# Minibinder substitutions against adenosylmethionine-8-amino-7-oxononanoate aminotransferase

The target was adenosylmethionine-8-amino-7-oxononanoate aminotransferase from Mycobacteriales.

Target sequence: MLRQAEVVVGRQIQFGADRRARVRGIEAGLREGLEPARSLPAVADVRVLGAIGVIEMAQPVDVPVATAAAMEHGIWLRPFRNLVYAMPPYICTQEEIGRITSAMVAVARALT

Starting binder: NPYDFLDAFADEEDLRAFIKAIIFSVVVRYEDKDDFDNYSRSEKKDILVAEAITYLRNMFGIDDPDDARRVIRDVFDEEFPEDDD

Structure prediction before any mutation:
Amino acid sequence: MLRQAEVVVGRQIQFGADRRARVRGIEAGLREGLEPARSLPAVADVRVLGAIGVIEMAQPVDVPVATAAAMEHGIWLRPFRNLVYAMPPYICTQEEIGRITSAMVAVARALT
Amino acid sequence: NPYDFLDAFADEEDLRAFIKAIIFSVVVRYEDKDDFDNYSRSEKKDILVAEAITYLRNMFGIDDPDDARRVIRDVFDEEFPEDDD
Repeated sequence: MLRQAEVVVGRQIQFGADRRARVRGIEAGLREGLEPARSLPAVADVRVLGAIGVIEMAQPVDVPVATAAAMEHGIWLRPFRNLVYAMPPYICTQEEIGRITSAMVAVARALT
Repeated sequence: NPYDFLDAFADEEDLRAFIKAIIFSVVVRYEDKDDFDNYSRSEKKDILVAEAITYLRNMFGIDDPDDARRVIRDVFDEEFPEDDD
């Protein structure tokens, strides 16, 4: 049985090696999976840092359009201003991260 | 104008989950830096809160530091409770 890496209560602000590796794995998966969005003309930028990936659209996100596109992939995504972003739980597999990033790219494509 | 940081979230649980993800992203990047283990818990918290605010600014364009700072500090304490004797 795997457990979430424990931070020593109250004395340390750090992750165990397992949690650190999982967050870095999410970061790598997001960078790889979001790369196709960079070629879309409506996308202004793509940013990944830690467990969060962001696609910045050139225009404010049309929420009904974004929601419909995400639901076609079985994923619910939250837009914010011009941003389509995701924060996968640190326990996500690479396959799950791939599904999330594919949905994000599809949303960005639908927002053109 | 219309995108006050706190108003972007459906409820406090959504906001706290968002802030938690940011804190986790900052912690994993910062704890590998030189000399981080030499700081007290209070100093580490101040450093990481400042990094989380920079993260919000850089990743999300959020420039409302006073409200963000308070929520970040609160969530930080929730995730890393103090246990000094």

All structures and binding effects were computed, not measured, and may be mistaken.

## Round 1: Asn58Lys

Binder Asn58, in helix 2, hydrogen-bonded through its backbone to target Arg47. With lysine, predicted affinity was about the same, and the starting design remained the incumbent. The bond persisted, probably because it did not involve the binder's side chain.

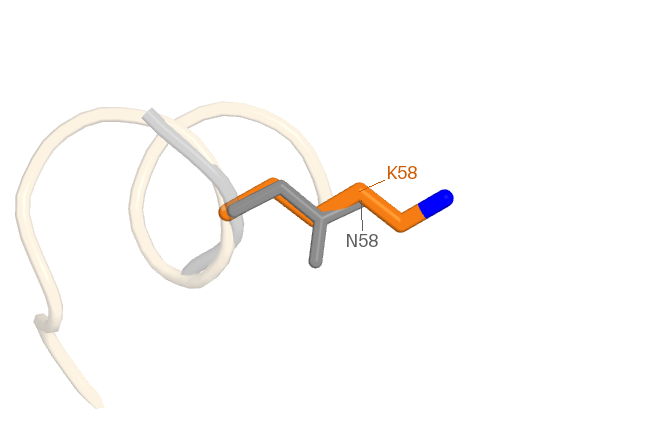
Asn58Lys is shown with the old side chain gray and the new one orange, and no target residue (blue elsewhere) near enough to draw. The close-ups each come from a single predicted structure, whose polar contacts are dashed; a bond that most other predictions lack is treated as absent in the text.

## Round 2: Phe76Val

In helix 3, binder Phe76 rested against target Ile13. Valine left predicted affinity essentially unchanged and was not kept. It made no lasting contact, and the binder shifted, separating its Phe24 and Val27 from target Phe15. The contacts did not explain why this cost so little.

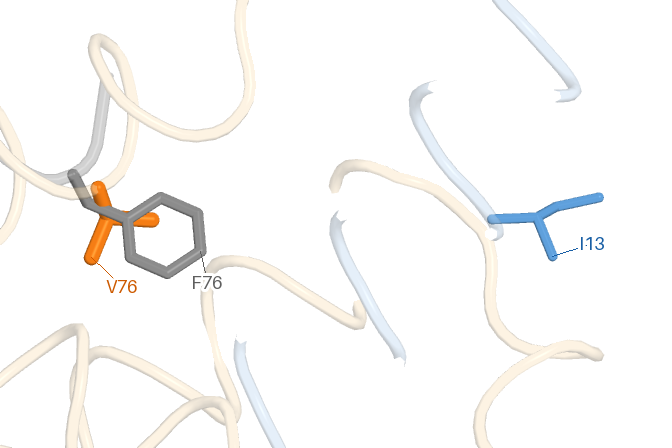
Phe76Val beside target Ile13.

## Round 3: Asp84Tyr

Asp84, in the binder's tail, had no stable contact with the target. Tyrosine brought neither a predicted gain nor a loss, so the incumbent stayed. The ring found no partner either, suggesting that this position lay outside the interface.

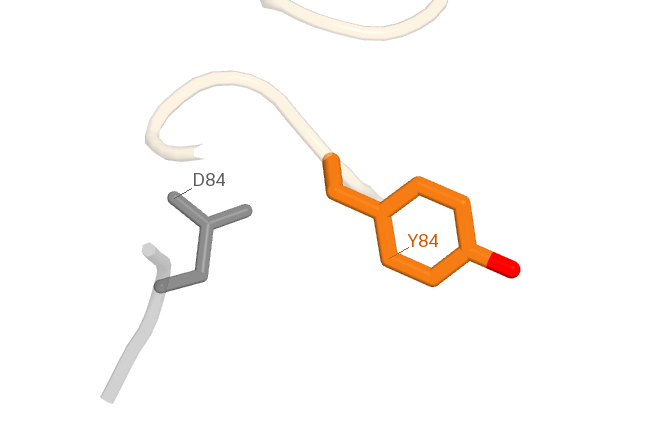
Asp84Tyr, with the old binder overlaid on the new pose and no target residue within drawing range.

## Round 4: Phe24Val

Binder Phe24, in helix 1, lay against target Phe15. Predicted affinity was higher with valine, and this design became the incumbent. Valine still reached Phe15, while binder Arg41 gained a hydrogen bond to the backbone of target Arg11. A smaller hydrophobic group may have let the target loop settle more comfortably.

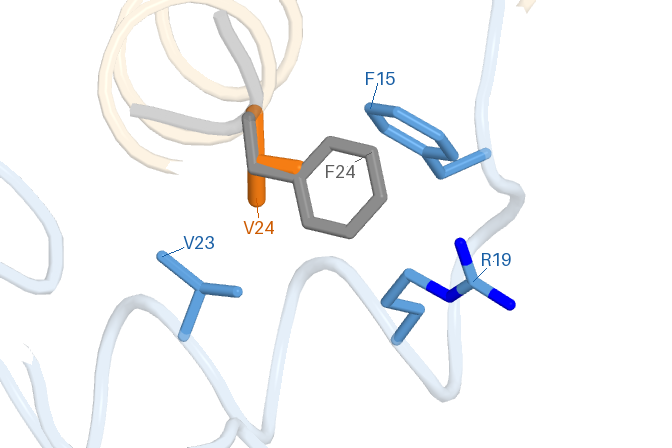
Phe24Val with target Phe15, Arg19 and Val23.

## Round 5: Val27Ile, Arg41Lys, Phe80Trp, Pro81Ala

Binder Val27 (helix 1) touched target Phe15, and Arg41 (helix 2) met target Ile13 and the Arg11 backbone. In the binder's tail, Phe80 covered target Ile13, Gln14 and Phe15, while Pro81 grazed target Gly10 and Arg11. Together the substitutions gave a predicted loss and were dropped.

In a shifted pose, the lysine and alanine had no steady partners, the isoleucine only brushed target Ile13, and the tryptophan moved to target Val9. Looser packing around this target loop was a plausible cause, though no single substitution could be blamed.

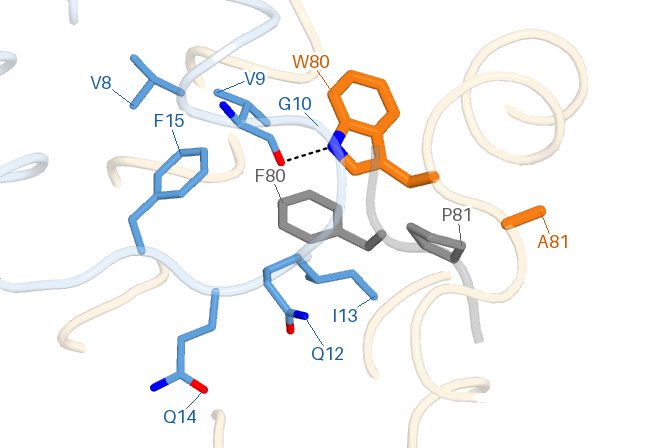
Phe80Trp and Pro81Ala with target Val9, Gly10, Ile13, Gln14 and Phe15.

## Round 6: Phe60Leu

At the end of helix 2, binder Phe60 sat on target strand residues Ile52, Val54, Leu83 and Tyr85. Leucine caused a large predicted loss and was discarded. It reached only Leu83, and binder Arg41 and Tyr55 lost their hydrogen bonds to the target backbone. This broad hydrophobic patch probably needed the surface of an aromatic ring.

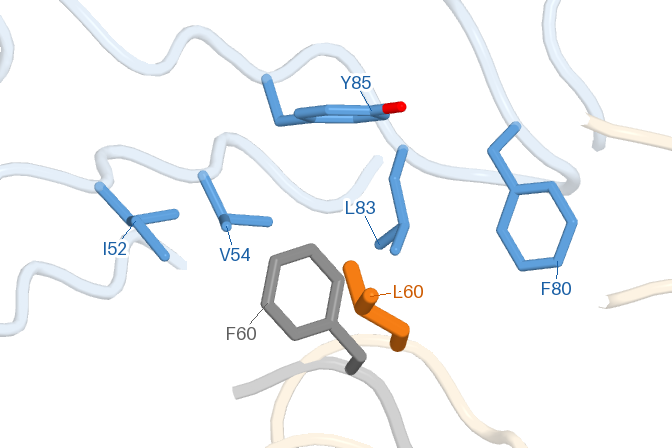
Phe60Leu with target Ile52, Val54, Phe80, Leu83 and Tyr85.

## Round 7: Tyr3Glu, Phe5Asp, Asp14Gln, Glu31Val

In the binder's opening loop, Tyr3 had no steady partner and Phe5 touched target Phe80. In helix 1, Asp14 and Glu31 formed salt bridges with target Arg78 and Arg20, respectively. Glu31 also packed against target Gln14 and Phe15 and hydrogen-bonded to the Phe15 and Gly16 backbone. Predicted affinity was lower, and the incumbent stood.

Binder Glu3 stayed free, Asp5 paired with target Arg81, and binder Gln14 hydrogen-bonded to target Arg78. Val31 merely leaned on target Arg20. Valine's inability to form side-chain hydrogen bonds may have contributed, but its effect was not isolated.

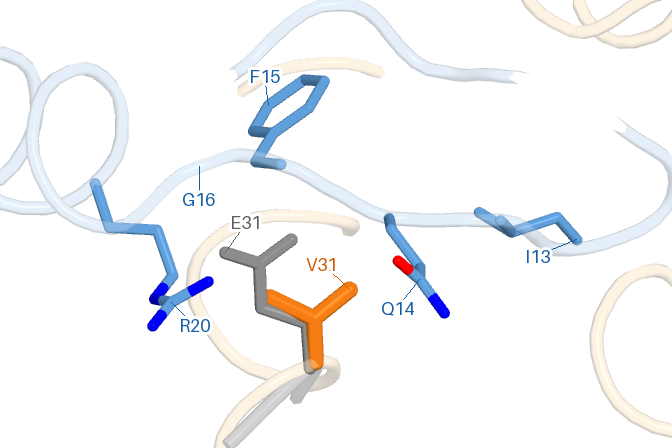
Glu31Val with target Gln14, Phe15, Gly16 and Arg20.

## Round 8: Tyr3Gly, Ser25Ala, Glu31Arg, Phe60Leu

Binder Tyr3 was unengaged, while Ser25 (helix 1) hydrogen-bonded to the backbone of target Ala51. Glu31 held the target's Phe15 loop and Arg20, and Phe60 covered the hydrophobic patch. The combination had far lower predicted affinity and was rejected. No reliable pose emerged, so new contacts could not be assigned. Phe60Leu, already costly alone, was a likely contributor.

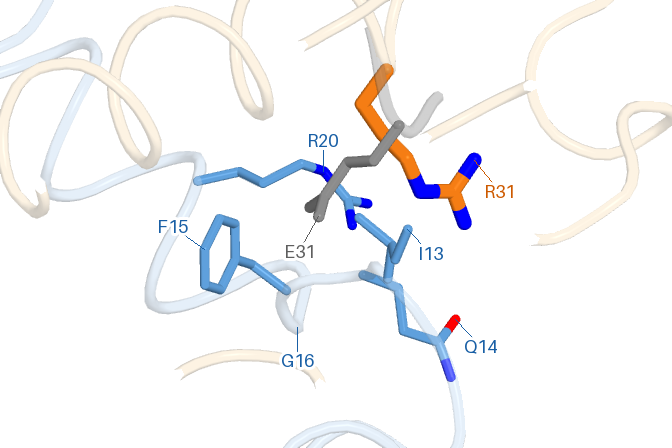
Glu31Arg with target Gln14, Phe15, Gly16 and Arg20.

## Round 9: Ala21Asn

Binder Ala21, in helix 1, contacted target Ile52 and Met87. Asparagine produced a predicted gain and was carried forward. It kept only the Met87 contact, and binder Phe60 now reached that residue too. Subtle repacking may have helped, but the contacts did not explain the preference for a polar side chain.

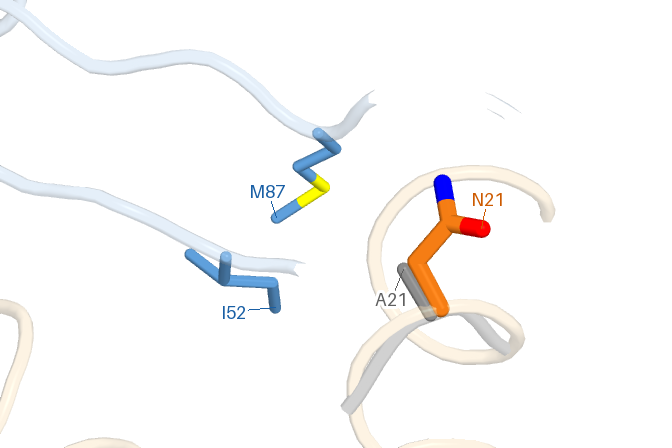
Ala21Asn beside target Ile52 and Met87.

## Round 10: Phe9Leu, Phe18Met, Asp32Asn, Phe80Trp

Binder Phe9, in the opening loop, skimmed target Arg78. In helix 1, Phe18 touched target Tyr85 and Met87, and Asp32 formed salt bridges with target Arg20 and Arg24. Binder Phe80 covered target Ile13 through Phe15. A large predicted loss left the incumbent in place.

The pose shifted, with the leucine making only glancing contacts and the methionine retaining just target Met87. The asparagine scarcely reached target Arg24, and the tryptophan grazed target Glu6, Val7 and Ile13. Lost charge pairing and aromatic packing could both have mattered.

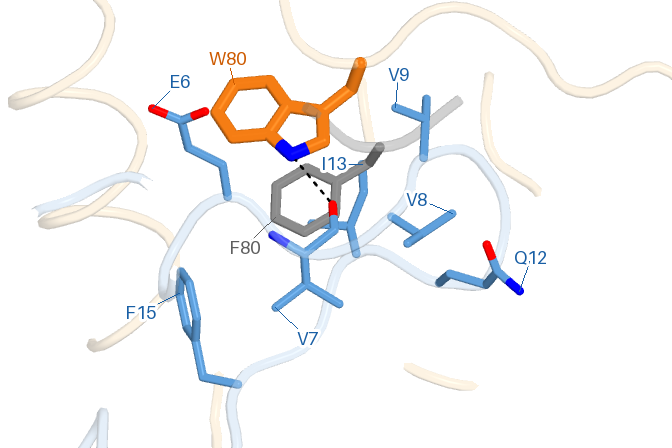
Phe80Trp with target Glu6, Val7, Ile13 and Phe15.

## Round 11: Ala52Ser

Binder Ala52, in helix 2, made no lasting target contact. Predicted affinity held level with serine, which was not adopted. Binder Leu48 gained a contact with target Ile13, but the new hydroxyl had no target partner, which probably explained its neutrality.

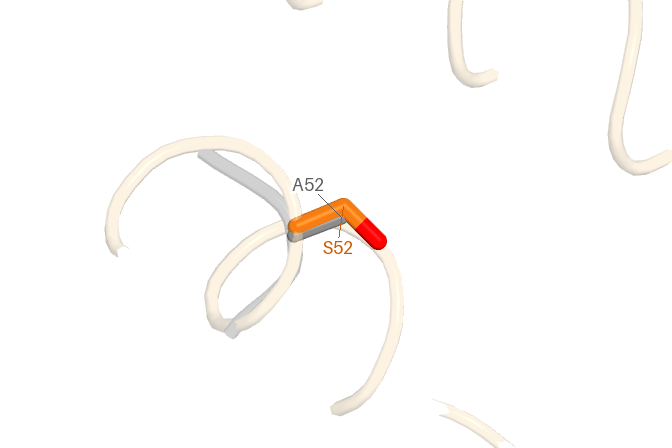
Ala52Ser, with no target residue close enough to show.

## Round 12: Ala17Asp, Ser25Ala, Glu31Gln, Tyr55Glu

In binder helix 1, Ala17 had no steady partner and Ser25 bonded to the backbone of target Ala51. Glu31 engaged target Gln14, Arg20 and the Phe15 and Gly16 backbone. Binder Tyr55 (helix 2) lay on target Leu49 and Ile52 and bonded to the Leu49 backbone. Predicted affinity was higher, and all four substitutions entered the incumbent.

Asp17 stayed free, while Ala25 and Glu55 packed against target Leu49. Gln31 lost the salt bridge but still touched target Gln14 and Arg20 and bonded to the Phe15 backbone. Alanine may have suited the nonpolar leucine, and extra negative charge the arginine-rich surface, but the credit could not be divided.

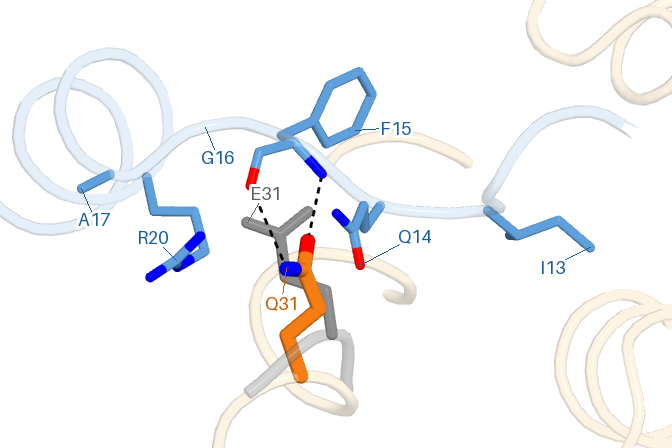
Glu31Gln with target Gln14, Phe15, Gly16 and Arg20.

## Round 13: Asp14Ser, Gln31Arg, Phe60Met, Pro81Asp

Binder Asp14 paired with target Arg78, and Gln31 met target Gln14, Phe15 and Arg20. Binder Phe60 covered the hydrophobic patch, including target Phe80, while Pro81 brushed target Arg11. The result was a predicted loss, and none was retained.

The binder shifted, and its Ser14 and Asp81 lacked stable contacts. Arg31 brought positive charge close to target Arg20, and Met60 reached only target Phe80 and Leu83. Repulsion, a missing salt bridge and thinner packing were all possible causes.

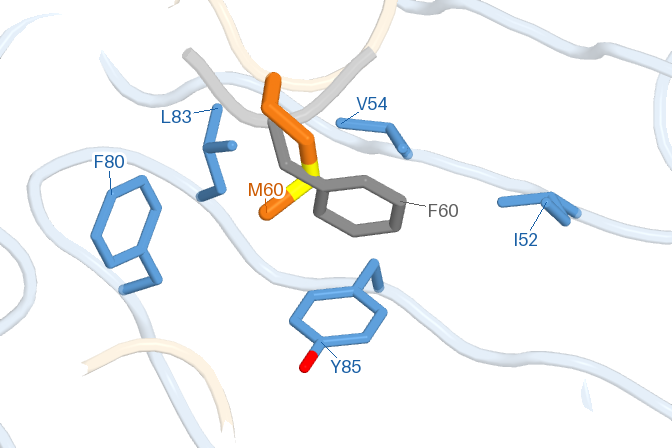
Phe60Met with target Ile52, Val54, Phe80, Leu83 and Tyr85.

## Round 14: Ala8Val, Phe60Glu, Phe76Leu, Phe80Trp

Binder Ala8, in the opening loop, touched target Phe80, and Phe60 occupied the hydrophobic patch. Binder Phe76 and Phe80 shared target Ile13, the latter also meeting target Gln14 and Phe15. Predicted affinity came out lower, so the incumbent remained.

The binder took a different pose, with the tryptophan on target Leu49 and Gly50 and the other new residues disengaged. A charge at position 60 probably suited the patch poorly, although the rearrangement obscured individual effects.

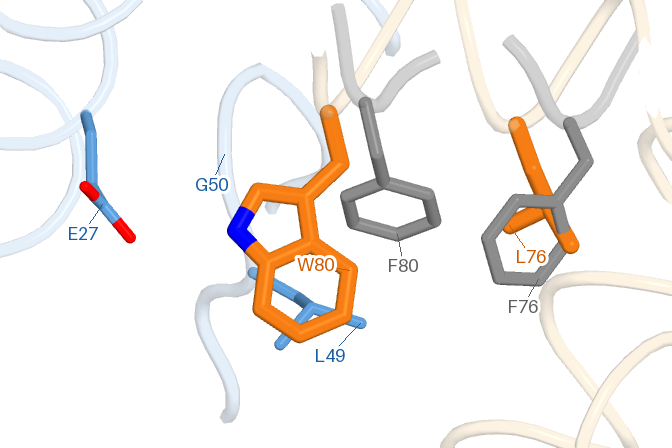
Phe80Trp and Phe76Leu with target Glu27, Leu49 and Gly50, the old binder overlaid on the new pose.

## Round 15: Ala8Leu

Binder Ala8 rested on target Phe80. Leucine made no appreciable difference to predicted affinity and was set aside. It touched the same ring, suggesting that a methyl group already sufficed there.

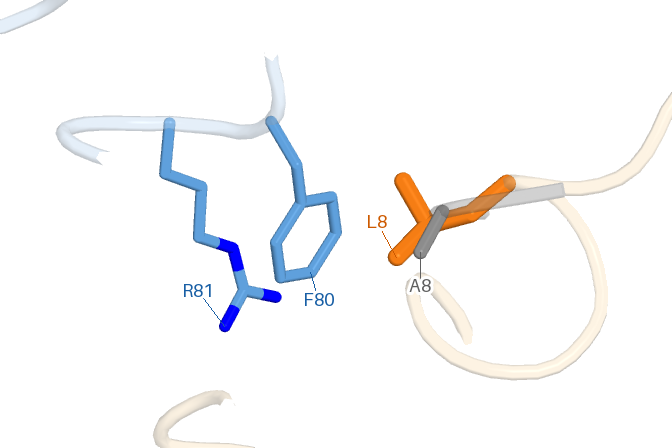
Ala8Leu beside target Phe80 and Arg81.

## Round 16: Gln31Glu

Binder Gln31 contacted target Gln14 and Arg20 and bonded to the Phe15 backbone. Restoring glutamate left predicted affinity much the same, so glutamine stayed. The salt bridge to Arg20 returned and the backbone bond survived. That shared hydrogen bond may therefore have mattered more than charge, and Glu31Gln was unlikely to explain the predicted gain in round 12.

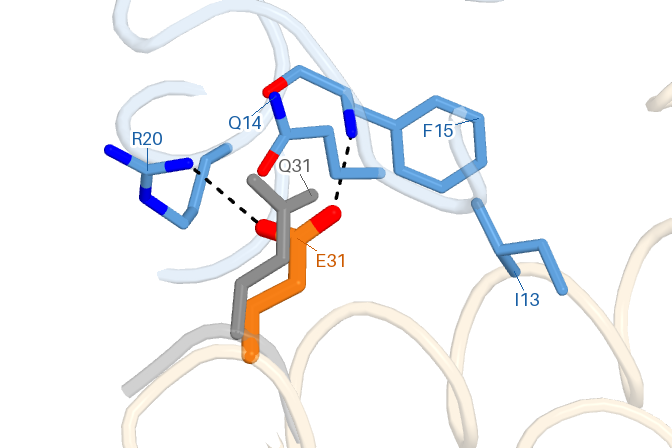
Gln31Glu with target Ile13, Gln14, Phe15 and Arg20.

## Round 17: Phe60Trp

Binder Phe60 lay across target Ile52, Val54, Phe80, Leu83 and Tyr85. Tryptophan roughly matched it in predicted affinity and did not displace it. The new ring kept target Phe80, Leu83 and Tyr85, while binder Phe18 picked up target Ile52. Another aromatic could apparently cover this patch where leucine could not.

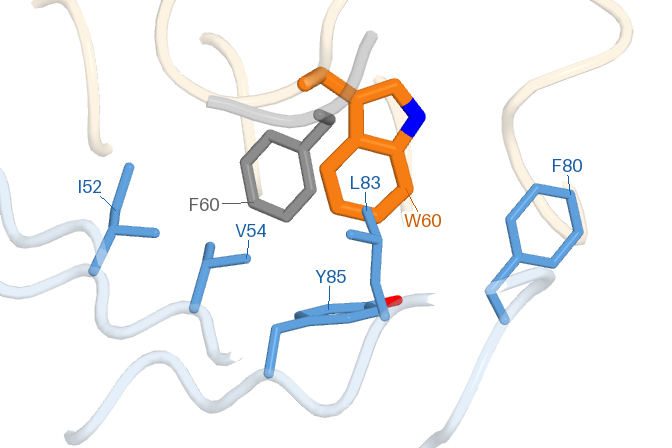
Phe60Trp with target Ile52, Val54, Phe80, Leu83 and Tyr85.

## What the predictions favored

The best design came from round 12 and carried Ala17Asp, Ala21Asn, Phe24Val, Ser25Ala, Glu31Gln and Tyr55Glu. Its predicted affinity was far higher than the starting binder's, and its interface was modelled with confidence.

Final binder: NPYDFLDAFADEEDLRDFIKNIIVAVVVRYQDKDDFDNYSRSEKKDILVAEAITELRNMFGIDDPDDARRVIRDVFDEEFPEDDD

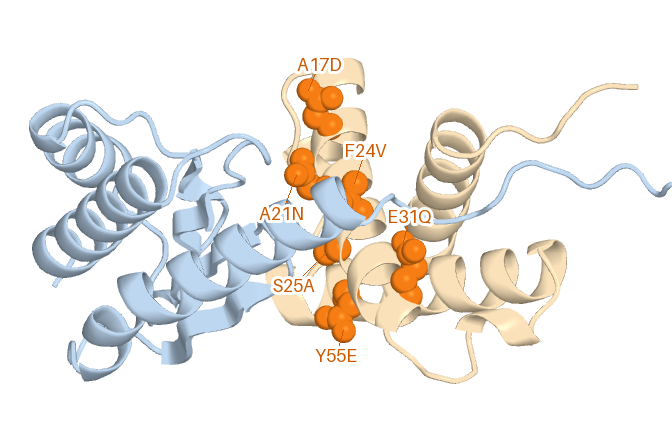
The final complex, with the target pale blue, the binder pale orange and the substituted side chains as orange spheres.

The predictions most clearly favored an aromatic residue, phenylalanine or tryptophan, at binder position 60, over target Leu83 and Tyr85. In helix 1, they preferred valine to phenylalanine at 24, beside target Phe15, and asparagine to alanine at 21, beside target Met87. Glutamine and glutamate served equally at 31, both bonding to the target backbone.

Grouped substitutions gave less certain support for keeping binder Phe18 and Phe80 for packing, and acids at 14 and 32 opposite target Arg78 and Arg24. Binder Asp17, Ala25 and Glu55 were favored only as part of a set.

The clearest thing to avoid was leucine at 60. Predicted losses also accompanied every combination containing methionine or glutamate at 60, valine or arginine at 31, or tryptophan at 80.